# Side-chain edits in a minibinder against a streptococcal protein

The target was a lipoate protein ligase C-terminal domain-containing protein from Streptococcus.

Target sequence: IRYHRDGRFAGGTVDIHLEVEKGRIAKCRIYGDFFAKGNIDEVENKLIGTRLLEEDLQAVLADLDMAHYFGKISAEELVGLILSEG

Starting minibinder: GIYMLFATLQVDPNGNVEVYNDDHELLDKVTMEGVDLDRMEELAKENAGVESLEQAIEEELLLNIFVEADSVEEAIEKGRKKLIAYGVLKEN

Folding the sequences together gives this model.
């Protein structure tokens, strides 16, 4: 199943494309307009295999320095976007 | 174009732009004239929480812009329009 989610936050805009299989992320691409340092592919890769559940997504993102990749866009904002109904 | 390009443009304060595809491969480099440094600083303060553009540079924070295009040339043009809309570049 393919999902597309986009949102506007204080830290910028985010556009997420997911492919989900058996309740887990099979492919992830994160785009958007925001300040960052570093390659977003580490975040995309860390999300592969994660269940679409708030606790699981938050746990994965807690291991990342969110300011490094997204400026002011928080892990909570990103999880909320991933789990939104569109 | 047969392919849709999902491009990320990374923009520095000198107007140097690197264009990446969705596999994080560099496709092109261009320099865009007319960067408004005061506007870029304002955006960095608002979006990244830094106190100055100098802090953003020291922390290696670059402005990332997402566009969808059918070619690299179209991606650069769409990115230019976005940067103008943000006030980062002057209109020609």
């Amino acid at each position: 199943i393919r999902y597309h989610r986009d949102g506007r936050f204080a830290g910028g805009t985010v556009d997420i494309h997911l492919e989900v299989e058996k309740g887990r992320i099979a492919k992830c691409r994160i785009y958007g307009d925001f300040f960052a340092k570093g390659n977003i592919d580490e975040v995309e890769n860390k999300l592969i295999g994660t269940r679409l559940l708030e606790e699981d997504l938050q746990a994965v993102l807690a291991d990342l320095d969110m300011a490094h990749y997204f400026g002011k866009i928080s892990a909570e904002e990103l999880v909320g976007l991933i789990l939104s109904e569109g | 174009g047969i392919y849709m390009l999902f491009a990320t443009l990374q923009v520095d304060p000198n107007g140097n732009v690197e264009v990446y595809n969705d596999d994080h491969e560099l496709l092109d480099k261009v320099t865009m004239e007319g960067v408004d440094l005061d506007r870029m600083e304002e955006l960095a303060k608002e979006n990244a929480g830094v106190e100055s553009l100098e802090q953003a540079i020291e922390e290696e924070l670059l402005l990332n812009i997402f566009v969808e295009a059918d070619s690299v040339e179209e991606a650069i043009e769409k990115g230019r329009k976005k940067l103008i809309a943000y006030g980062v570049l002057k209109e020609n």

All structures and binding effects described here came from computational prediction, and none was measured.

## 1. Glu46→Asp

The prediction placed Glu46→Asp level with the starting design, which remained the best design so far. Position 46, in the binder's first helix, hydrogen-bonded to target Lys72 through its backbone. Shortening the acidic side chain left that bond intact.

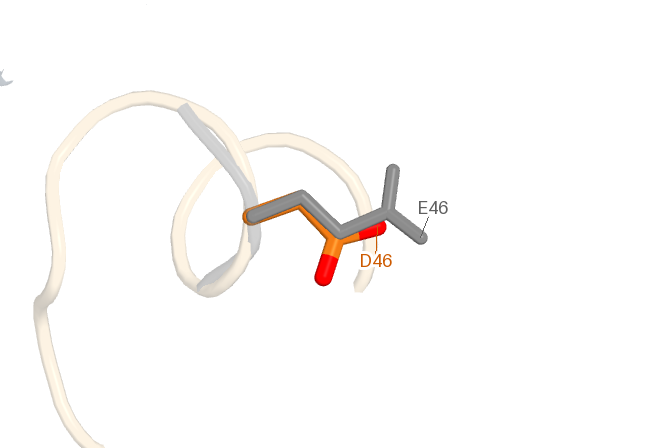
Glu46→Asp is shown with the old side chain gray and the new one orange; target residues, blue in these close-ups, are too distant to appear here. Only one of the repeated predictions is pictured each time, with dashes for its possible hydrogen bonds; the text counts only contacts that most of the models share.

## 2. Glu46→Gln + Leu63→Met

For Glu46→Gln + Leu63→Met, predicted binding was steady, and the pair was not kept. The uncharged Gln46 retained the backbone bond to target Lys72. In the binder's fourth strand, methionine lay against target Phe35 as leucine had, one hydrophobic side chain standing in for another.

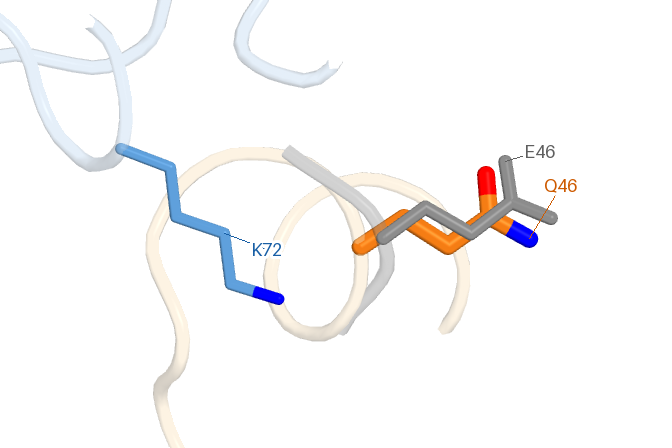
Glu46→Gln is shown with target Lys72.

## 3. His24→Val + Ala48→Met

Modelled binding deteriorated after His24→Val + Ala48→Met, and both edits were dropped. His24, in a binder loop, had rested against target Ile40 and Asp41 and hydrogen-bonded to target Glu44; valine made no lasting contact. Met48, in the first helix, kept alanine's contact with target Phe35 and reached Gly71 too.

Elsewhere, binder Asp23 lost its salt bridge to target Arg29, and binder Leu61 left target Ala36. The lost polar contacts offered a plausible explanation, but neither edit was tested alone.

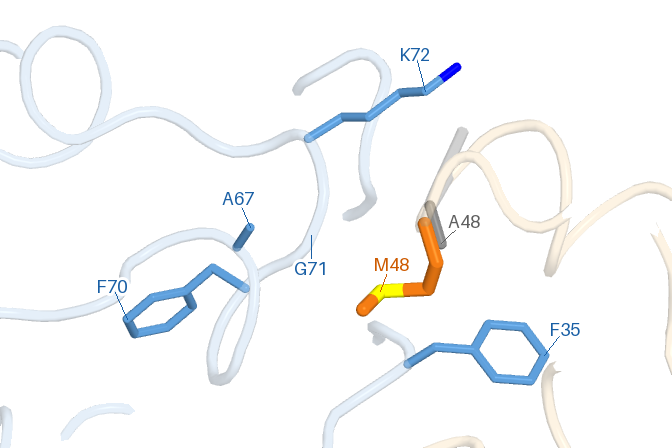
Ala48→Met is shown with target Phe35, Ala67, Phe70, Gly71 and Lys72.

## 4. Asn64→Gln

The predicted effect of Asn64→Gln was neutral, so asparagine stayed. This fourth-strand residue paired backbone to backbone with target Phe34, and its side chain also hydrogen-bonded to that residue's backbone. The longer glutamine kept only the pairing, and binder Glu68 no longer sat near the like-charged target Asp15. Either the side-chain bond mattered little, or reduced repulsion offset its loss.

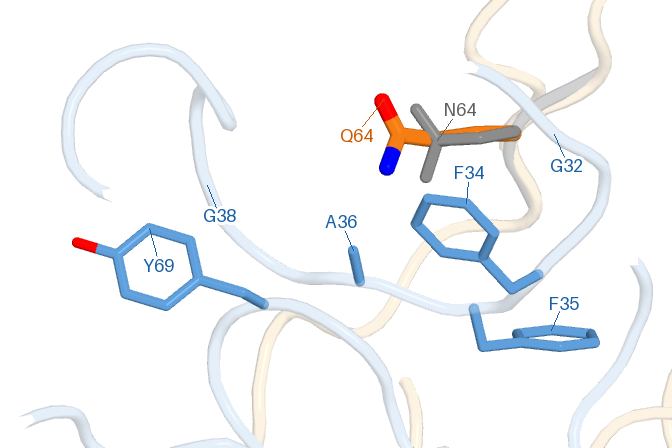
Asn64→Gln is shown with target Gly32, Phe34, Phe35, Ala36, Gly38 and Tyr69.

## 5. Ala48→Asp + Leu63→Met

With Ala48→Asp + Leu63→Met, computed binding weakened, and the variant was set aside. Alanine had packed against target Phe35, whereas aspartate only grazed it and target Ala67, Gly71 and Lys72. Met63 still met Phe35. Binder Asn64 gained packing with target Phe34, while binder His24 lost touch with target Ile40.

Since Met63 had been tolerated in variant 2, suspicion fell on Asp48. A carboxylate is costly to strip of water beside an aromatic ring.

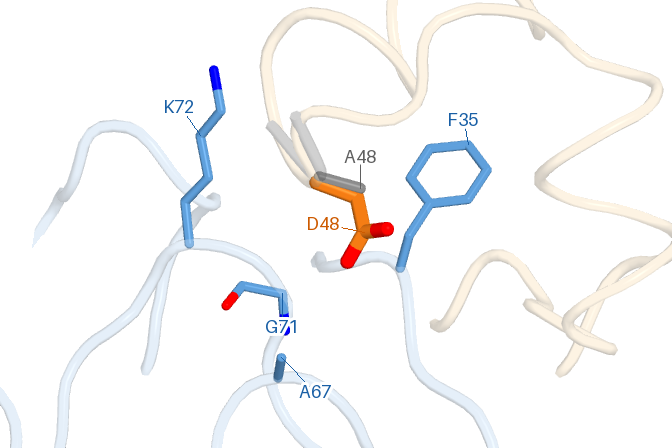
Ala48→Asp is shown with target Phe35, Ala67, Gly71 and Lys72.

## 6. Glu46→Ala

Glu46→Ala ranked alongside the best design so far in the prediction and was not adopted. The backbone bond to target Lys72 survived, although binder His24 slipped away from target Ile40. With aspartate, glutamine and alanine all tolerated, position 46 appeared to contribute through its main chain.

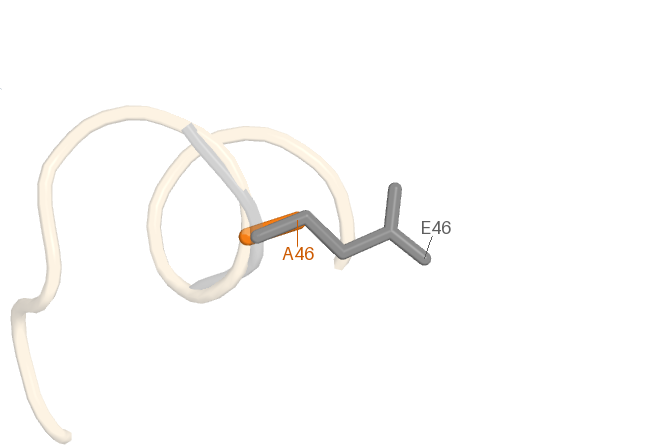
Glu46→Ala is shown, with no target residue near enough to be drawn.

## 7. His24→Arg + Glu60→Gly

For His24→Arg + Glu60→Gly, predicted binding was higher, and this variant became the best design so far. Arg24 gave up histidine's packing but formed a salt bridge with target Glu44 and a hydrogen bond to the backbone of target Ile30. Its long, positive side chain suited these partners, despite lying near the like-charged target Arg29.

In the loop before the fourth strand, Glu60 had lain against target Lys37; glycine only brushed Lys37 and neighbouring Ala36. Binder Leu61 and Leu63 gained contacts with target Phe35 and Phe34, respectively, while binder Asp22 lost its packing with target Tyr31. This variant alone could not divide the credit between the edits.

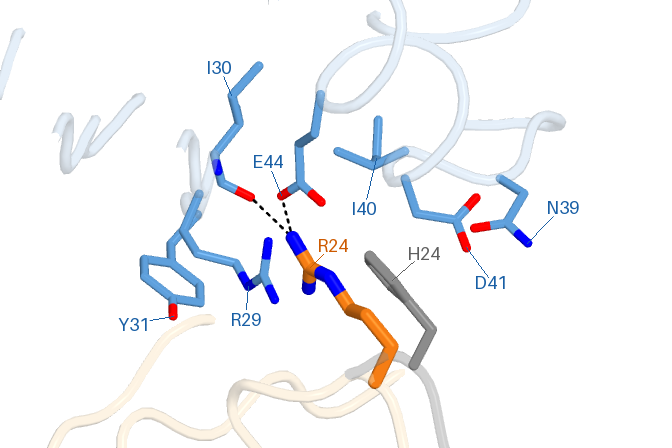
His24→Arg is shown with target Arg29, Ile30, Tyr31, Asn39, Ile40, Asp41 and Glu44.

## 8. Arg24→Ala

Modelled binding declined after Arg24→Ala, so arginine was retained. Alanine could reach neither target Glu44 nor Ile30 and held no stable contact. Binder Asp22 returned to target Tyr31, but binder Leu63 left target Phe34. With Gly60 still present, the comparison showed that the arginine side chain itself mattered in the model.

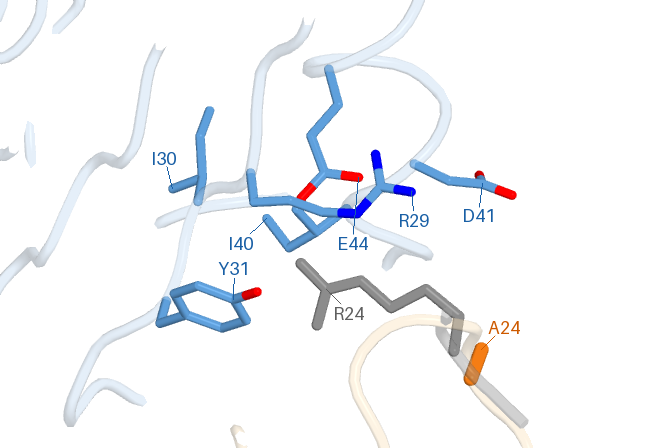
Arg24→Ala is shown with target Arg29, Ile30, Tyr31, Ile40, Asp41 and Glu44.

## 9. Arg24→Met

The predicted effect of Arg24→Met was unfavorable, and the edit was discarded. Methionine, long but uncharged, replaced none of arginine's polar bonds and only skimmed target Asn39. Binder Ala48 and Leu61 lost target Phe35, and binder Leu63 lost target Phe34. New contacts from binder Asp22 to target Tyr31 and from the backbone of binder Glu59 to target Lys37 did not compensate. Length alone was apparently insufficient.

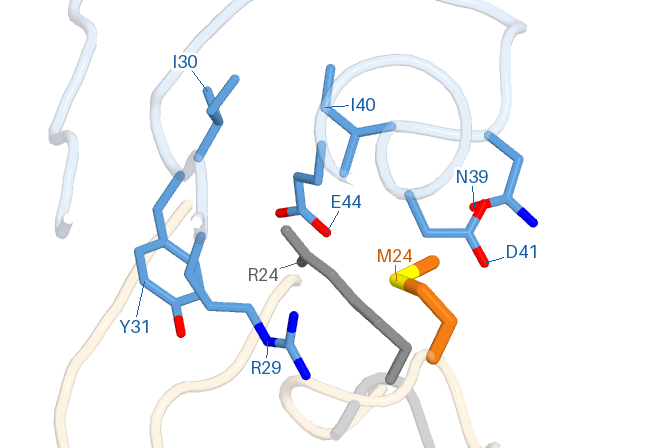
Arg24→Met is shown with target Arg29, Ile30, Tyr31, Asn39, Ile40, Asp41 and Glu44.

## 10. Arg24→Asp + Ile65→Val

With Arg24→Asp + Ile65→Val, computed binding fell sharply, and neither edit was kept. Asp24 lost arginine's bonds and put a negative charge near target Asp41. Val65, in the fourth strand, touched target Asp33 as isoleucine had. The salt bridge from binder Asp23 to target Arg29 disappeared, as did packing from binder Leu61 to target Phe35 and from binder Leu63 to target Phe34. Charge reversal beside an acidic patch was the likelier cause, though a cost from valine could not be excluded.

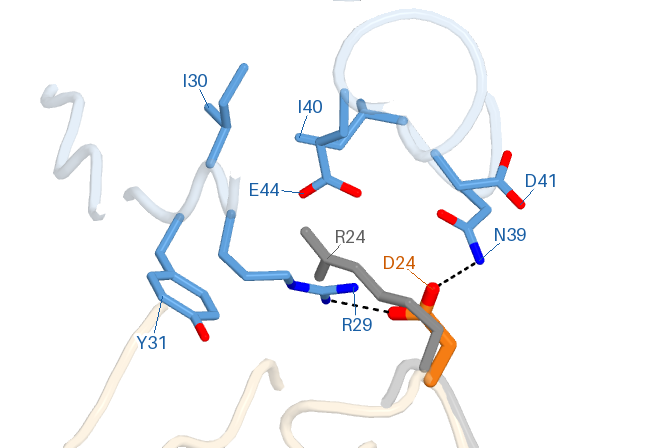
Arg24→Asp is shown with target Arg29, Ile30, Tyr31, Asn39, Ile40, Asp41 and Glu44.

## 11. Tyr86→Ser

The prediction put Tyr86→Ser below the best design so far, and tyrosine stayed. From the binder's third helix, Tyr86 had both packed against target Asp33 and hydrogen-bonded to it. Serine also carries a hydroxyl, but was presumably too short to deliver it, and made no persistent contact. Binder Lys82 lost its packing with Asp33 as well, and binder Leu63 left target Phe34.

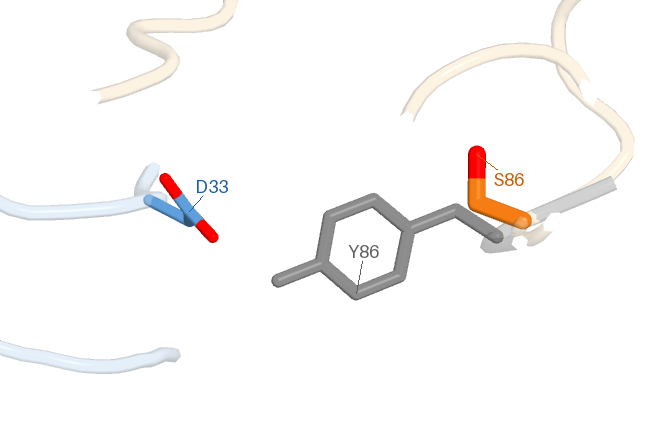
Tyr86→Ser is shown with target Asp33.

## 12. Glu46→Asp + Phe66→Pro

For Glu46→Asp + Phe66→Pro, predicted binding was far lower, and the pair was rejected. The complex could not be modelled reliably, so no new contacts could be read. Phe66, in the fourth strand, had covered target Asp15, Tyr31 and Gly32 and made a backbone hydrogen bond to target Asp33.

Asp46 had been neutral in variant 1, which pointed to proline. Lacking both an aromatic ring and a backbone NH, it may have disrupted the packing and the strand together.

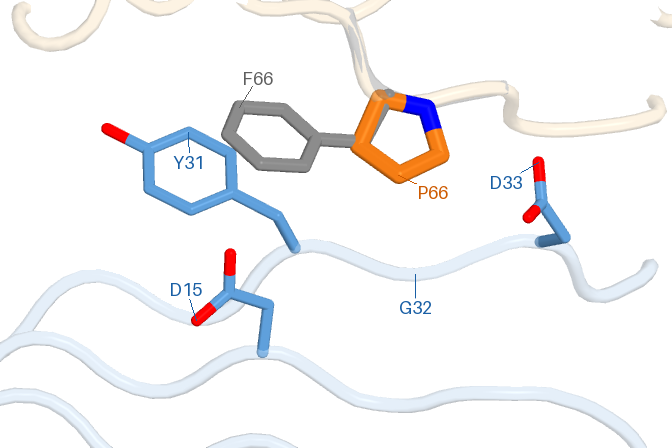
Phe66→Pro is shown with target Asp15, Tyr31, Gly32 and Asp33.

## 13. Asn47→Met + Leu62→Ile

Modelled binding remained comparable after Asn47→Met + Leu62→Ile, and the edits were not carried forward. In the first helix, Met47 kept asparagine's contact with target Gly11 and its backbone pairing with target Lys72, while adding target Phe34 and Phe35. Ile62 preserved the fourth strand's backbone bond to target Ala36.

Binder Met40 also reached target Phe35, but binder Leu63 lost its packing with target Phe34, and the Asn64 side chain lost its bond to the same residue. Gains and losses may have cancelled.

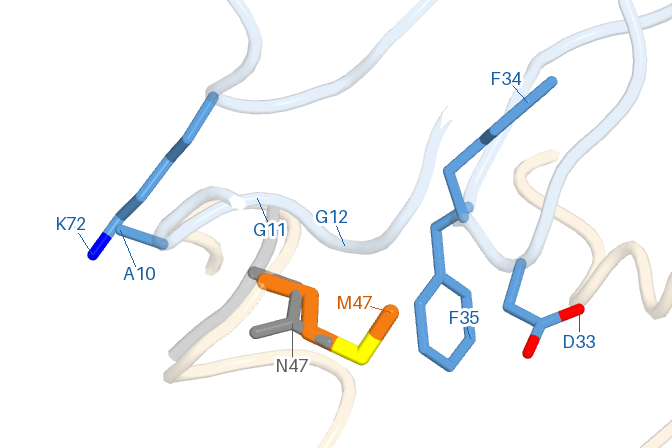
Asn47→Met is shown with target Ala10, Gly11, Gly12, Asp33, Phe34, Phe35 and Lys72.

## 14. Asn47→Arg

The predicted effect of Asn47→Arg was favorable, making this the best design so far. Arginine kept the contacts with target Gly11 and Lys72 and extended over target Gly12 and Phe35, while binder Met40 joined the packing around Phe35.

No new salt bridge appeared, so the gain may have come from a long side chain covering the surface exposed at the glycines. Methionine had also added packing, but in a variant that lost contacts at target Phe34; here those were preserved.

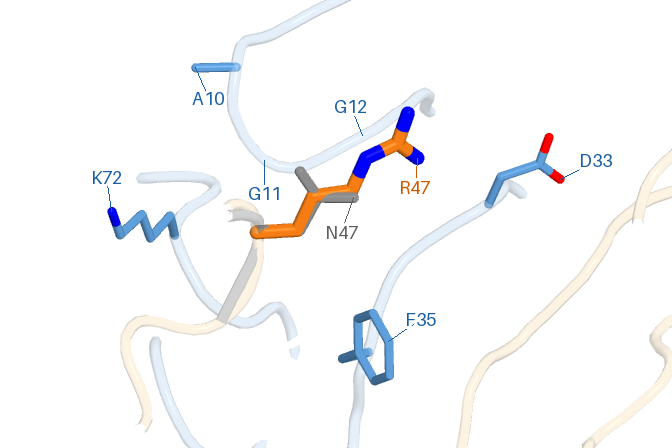
Asn47→Arg is shown with target Ala10, Gly11, Gly12, Asp33, Phe35 and Lys72.

## 15. Asp22→Val

With Asp22→Val, computed binding deteriorated, so aspartate was kept. This binder loop residue made a backbone hydrogen bond to target Arg29 both before and after the edit, and the contacts did not explain the decline. Aspartate may have suited the loop's shape, or the nearby positive charge, better than a branched hydrophobic residue.

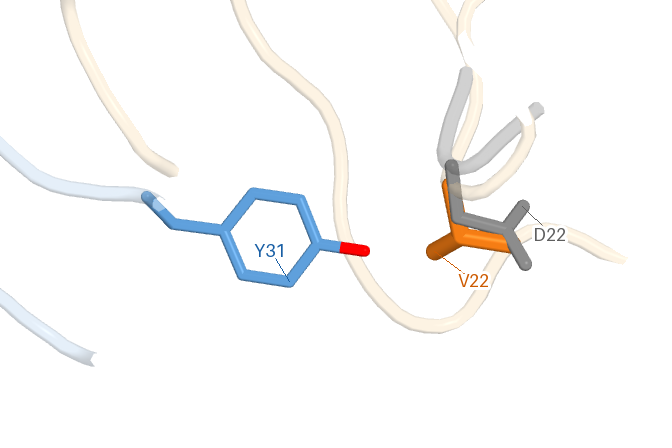
Asp22→Val is shown with target Tyr31.

## 16. Phe6→Ser + Phe66→Thr

Phe6→Ser + Phe66→Thr ranked beneath the best design so far in the prediction and was dropped. Phe6, in the binder's first strand, had lain against target His17 and Tyr31; serine kept only Tyr31. Thr66 lost target Asp15 but retained the other contacts of Phe66. It also hydrogen-bonded to the backbone of target Gly32, as binder Asn64 now did.

Binder Asp23 lost its bridge to target Arg29, and binder Leu63 left target Phe34. The added bonds seemingly could not replace broad aromatic surfaces, though each edit's share was unresolved.

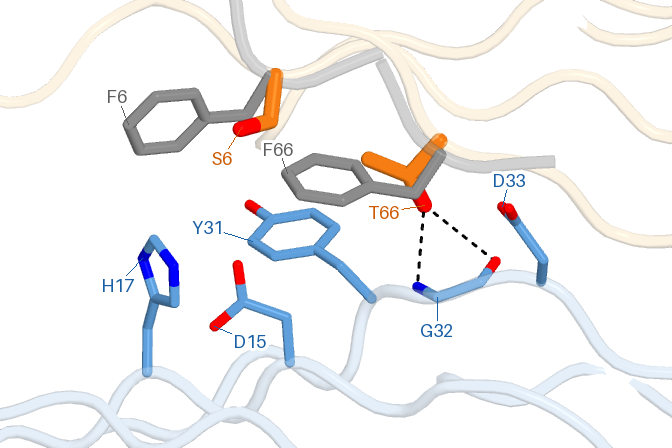
Phe6→Ser + Phe66→Thr is shown with target Asp15, His17, Tyr31, Gly32 and Asp33.

## 17. Phe6→Lys + Arg24→Tyr

For Phe6→Lys + Arg24→Tyr, predicted binding was lower, and neither edit was adopted. Lys6 touched target Tyr31 but not His17. Tyr24 behaved much like the original histidine, resting on target Asn39, Ile40 and Asp41 and hydrogen-bonding to Glu44, without arginine's salt bridge or its bond to target Ile30. Binder Asp22 gained packing and a hydrogen bond with target Tyr31, while binder Leu63 and Asn64 lost packing with target Phe34. Either edit could have caused the decline.

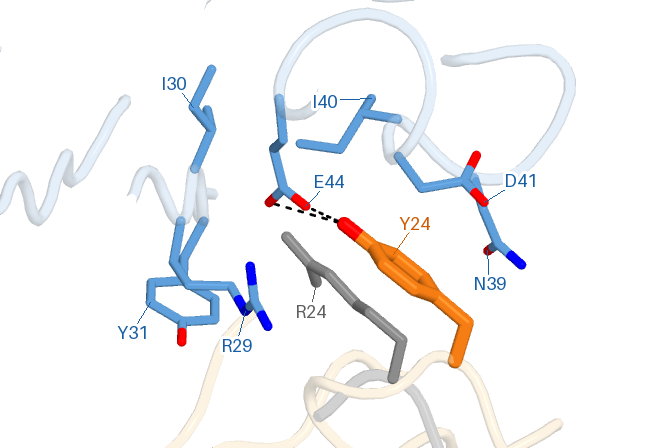
Arg24→Tyr is shown with target Arg29, Ile30, Tyr31, Asn39, Ile40, Asp41 and Glu44.

## 18. Phe66→Met + Lys82→Gln

Modelled binding worsened greatly after Phe66→Met + Lys82→Gln, and the variant was rejected. Met66 kept all of phenylalanine's partners. In the third helix, Gln82 replaced lysine's salt bridge and packing at target Asp33 with a neutral hydrogen bond, and binder Leu63 left target Phe34. Losing the charge partner of Asp33 was the most visible explanation, but methionine may also have fitted less well than a flat ring.

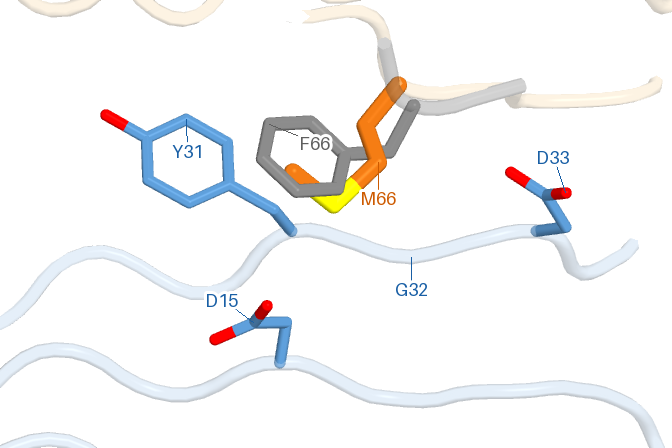
Phe66→Met is shown with target Asp15, Tyr31, Gly32 and Asp33.

## What the target favored

The best design overall was variant 14, which carried His24→Arg + Asn47→Arg + Glu60→Gly. It was predicted to bind better than the starting design, with a confidently modelled interface.

Final sequence: GIYMLFATLQVDPNGNVEVYNDDRELLDKVTMEGVDLDRMEELAKERAGVESLEQAIEEGLLLNIFVEADSVEEAIEKGRKKLIAYGVLKEN

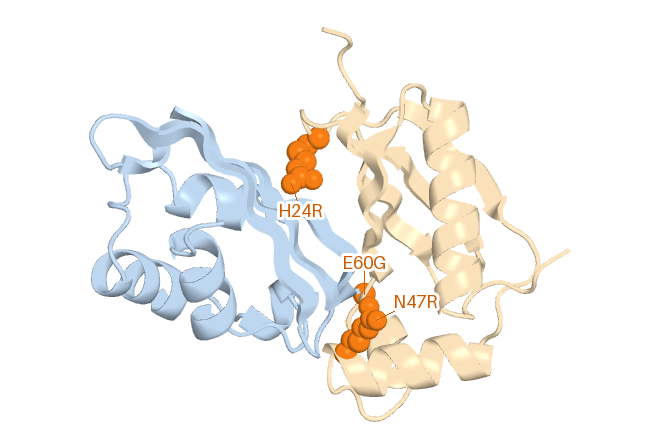
The final complex is shown with the target pale blue, the binder pale orange and the side chains that differ from the start as orange spheres.

The predictions favored a binder whose fourth strand paired with the target's backbone, through positions 62, 64 and 66 to target Ala36, Phe34 and Asp33. Beside it, binder Met40, Leu43, Ala44, Arg47, Ala48, Leu61 and Leu63 gathered around target Phe35, a largely nonpolar cluster in which Arg47 also covered target Gly11 and Gly12. Binder positions 46 and 47 held target Lys72 through the backbone, leaving the side chain at 46 free to vary.

The target's acidic residues were best met by long side chains with matching polar ends: binder Arg24 for target Glu44, and binder Lys82 and Tyr86 for target Asp33. Near target Arg29 and Tyr31, the predictions favored keeping binder Asp22, Asp23, Phe6 and Phe66, although Asp23 was never edited and the phenylalanines were changed only alongside other edits.

The predictions disfavored uncharged replacements for Arg24, serine at 86 and valine at 22. On the evidence of paired edits, they also argued against an acid at 24, aspartate or methionine at 48, proline in the pairing strand and loss of the positive charge at 82.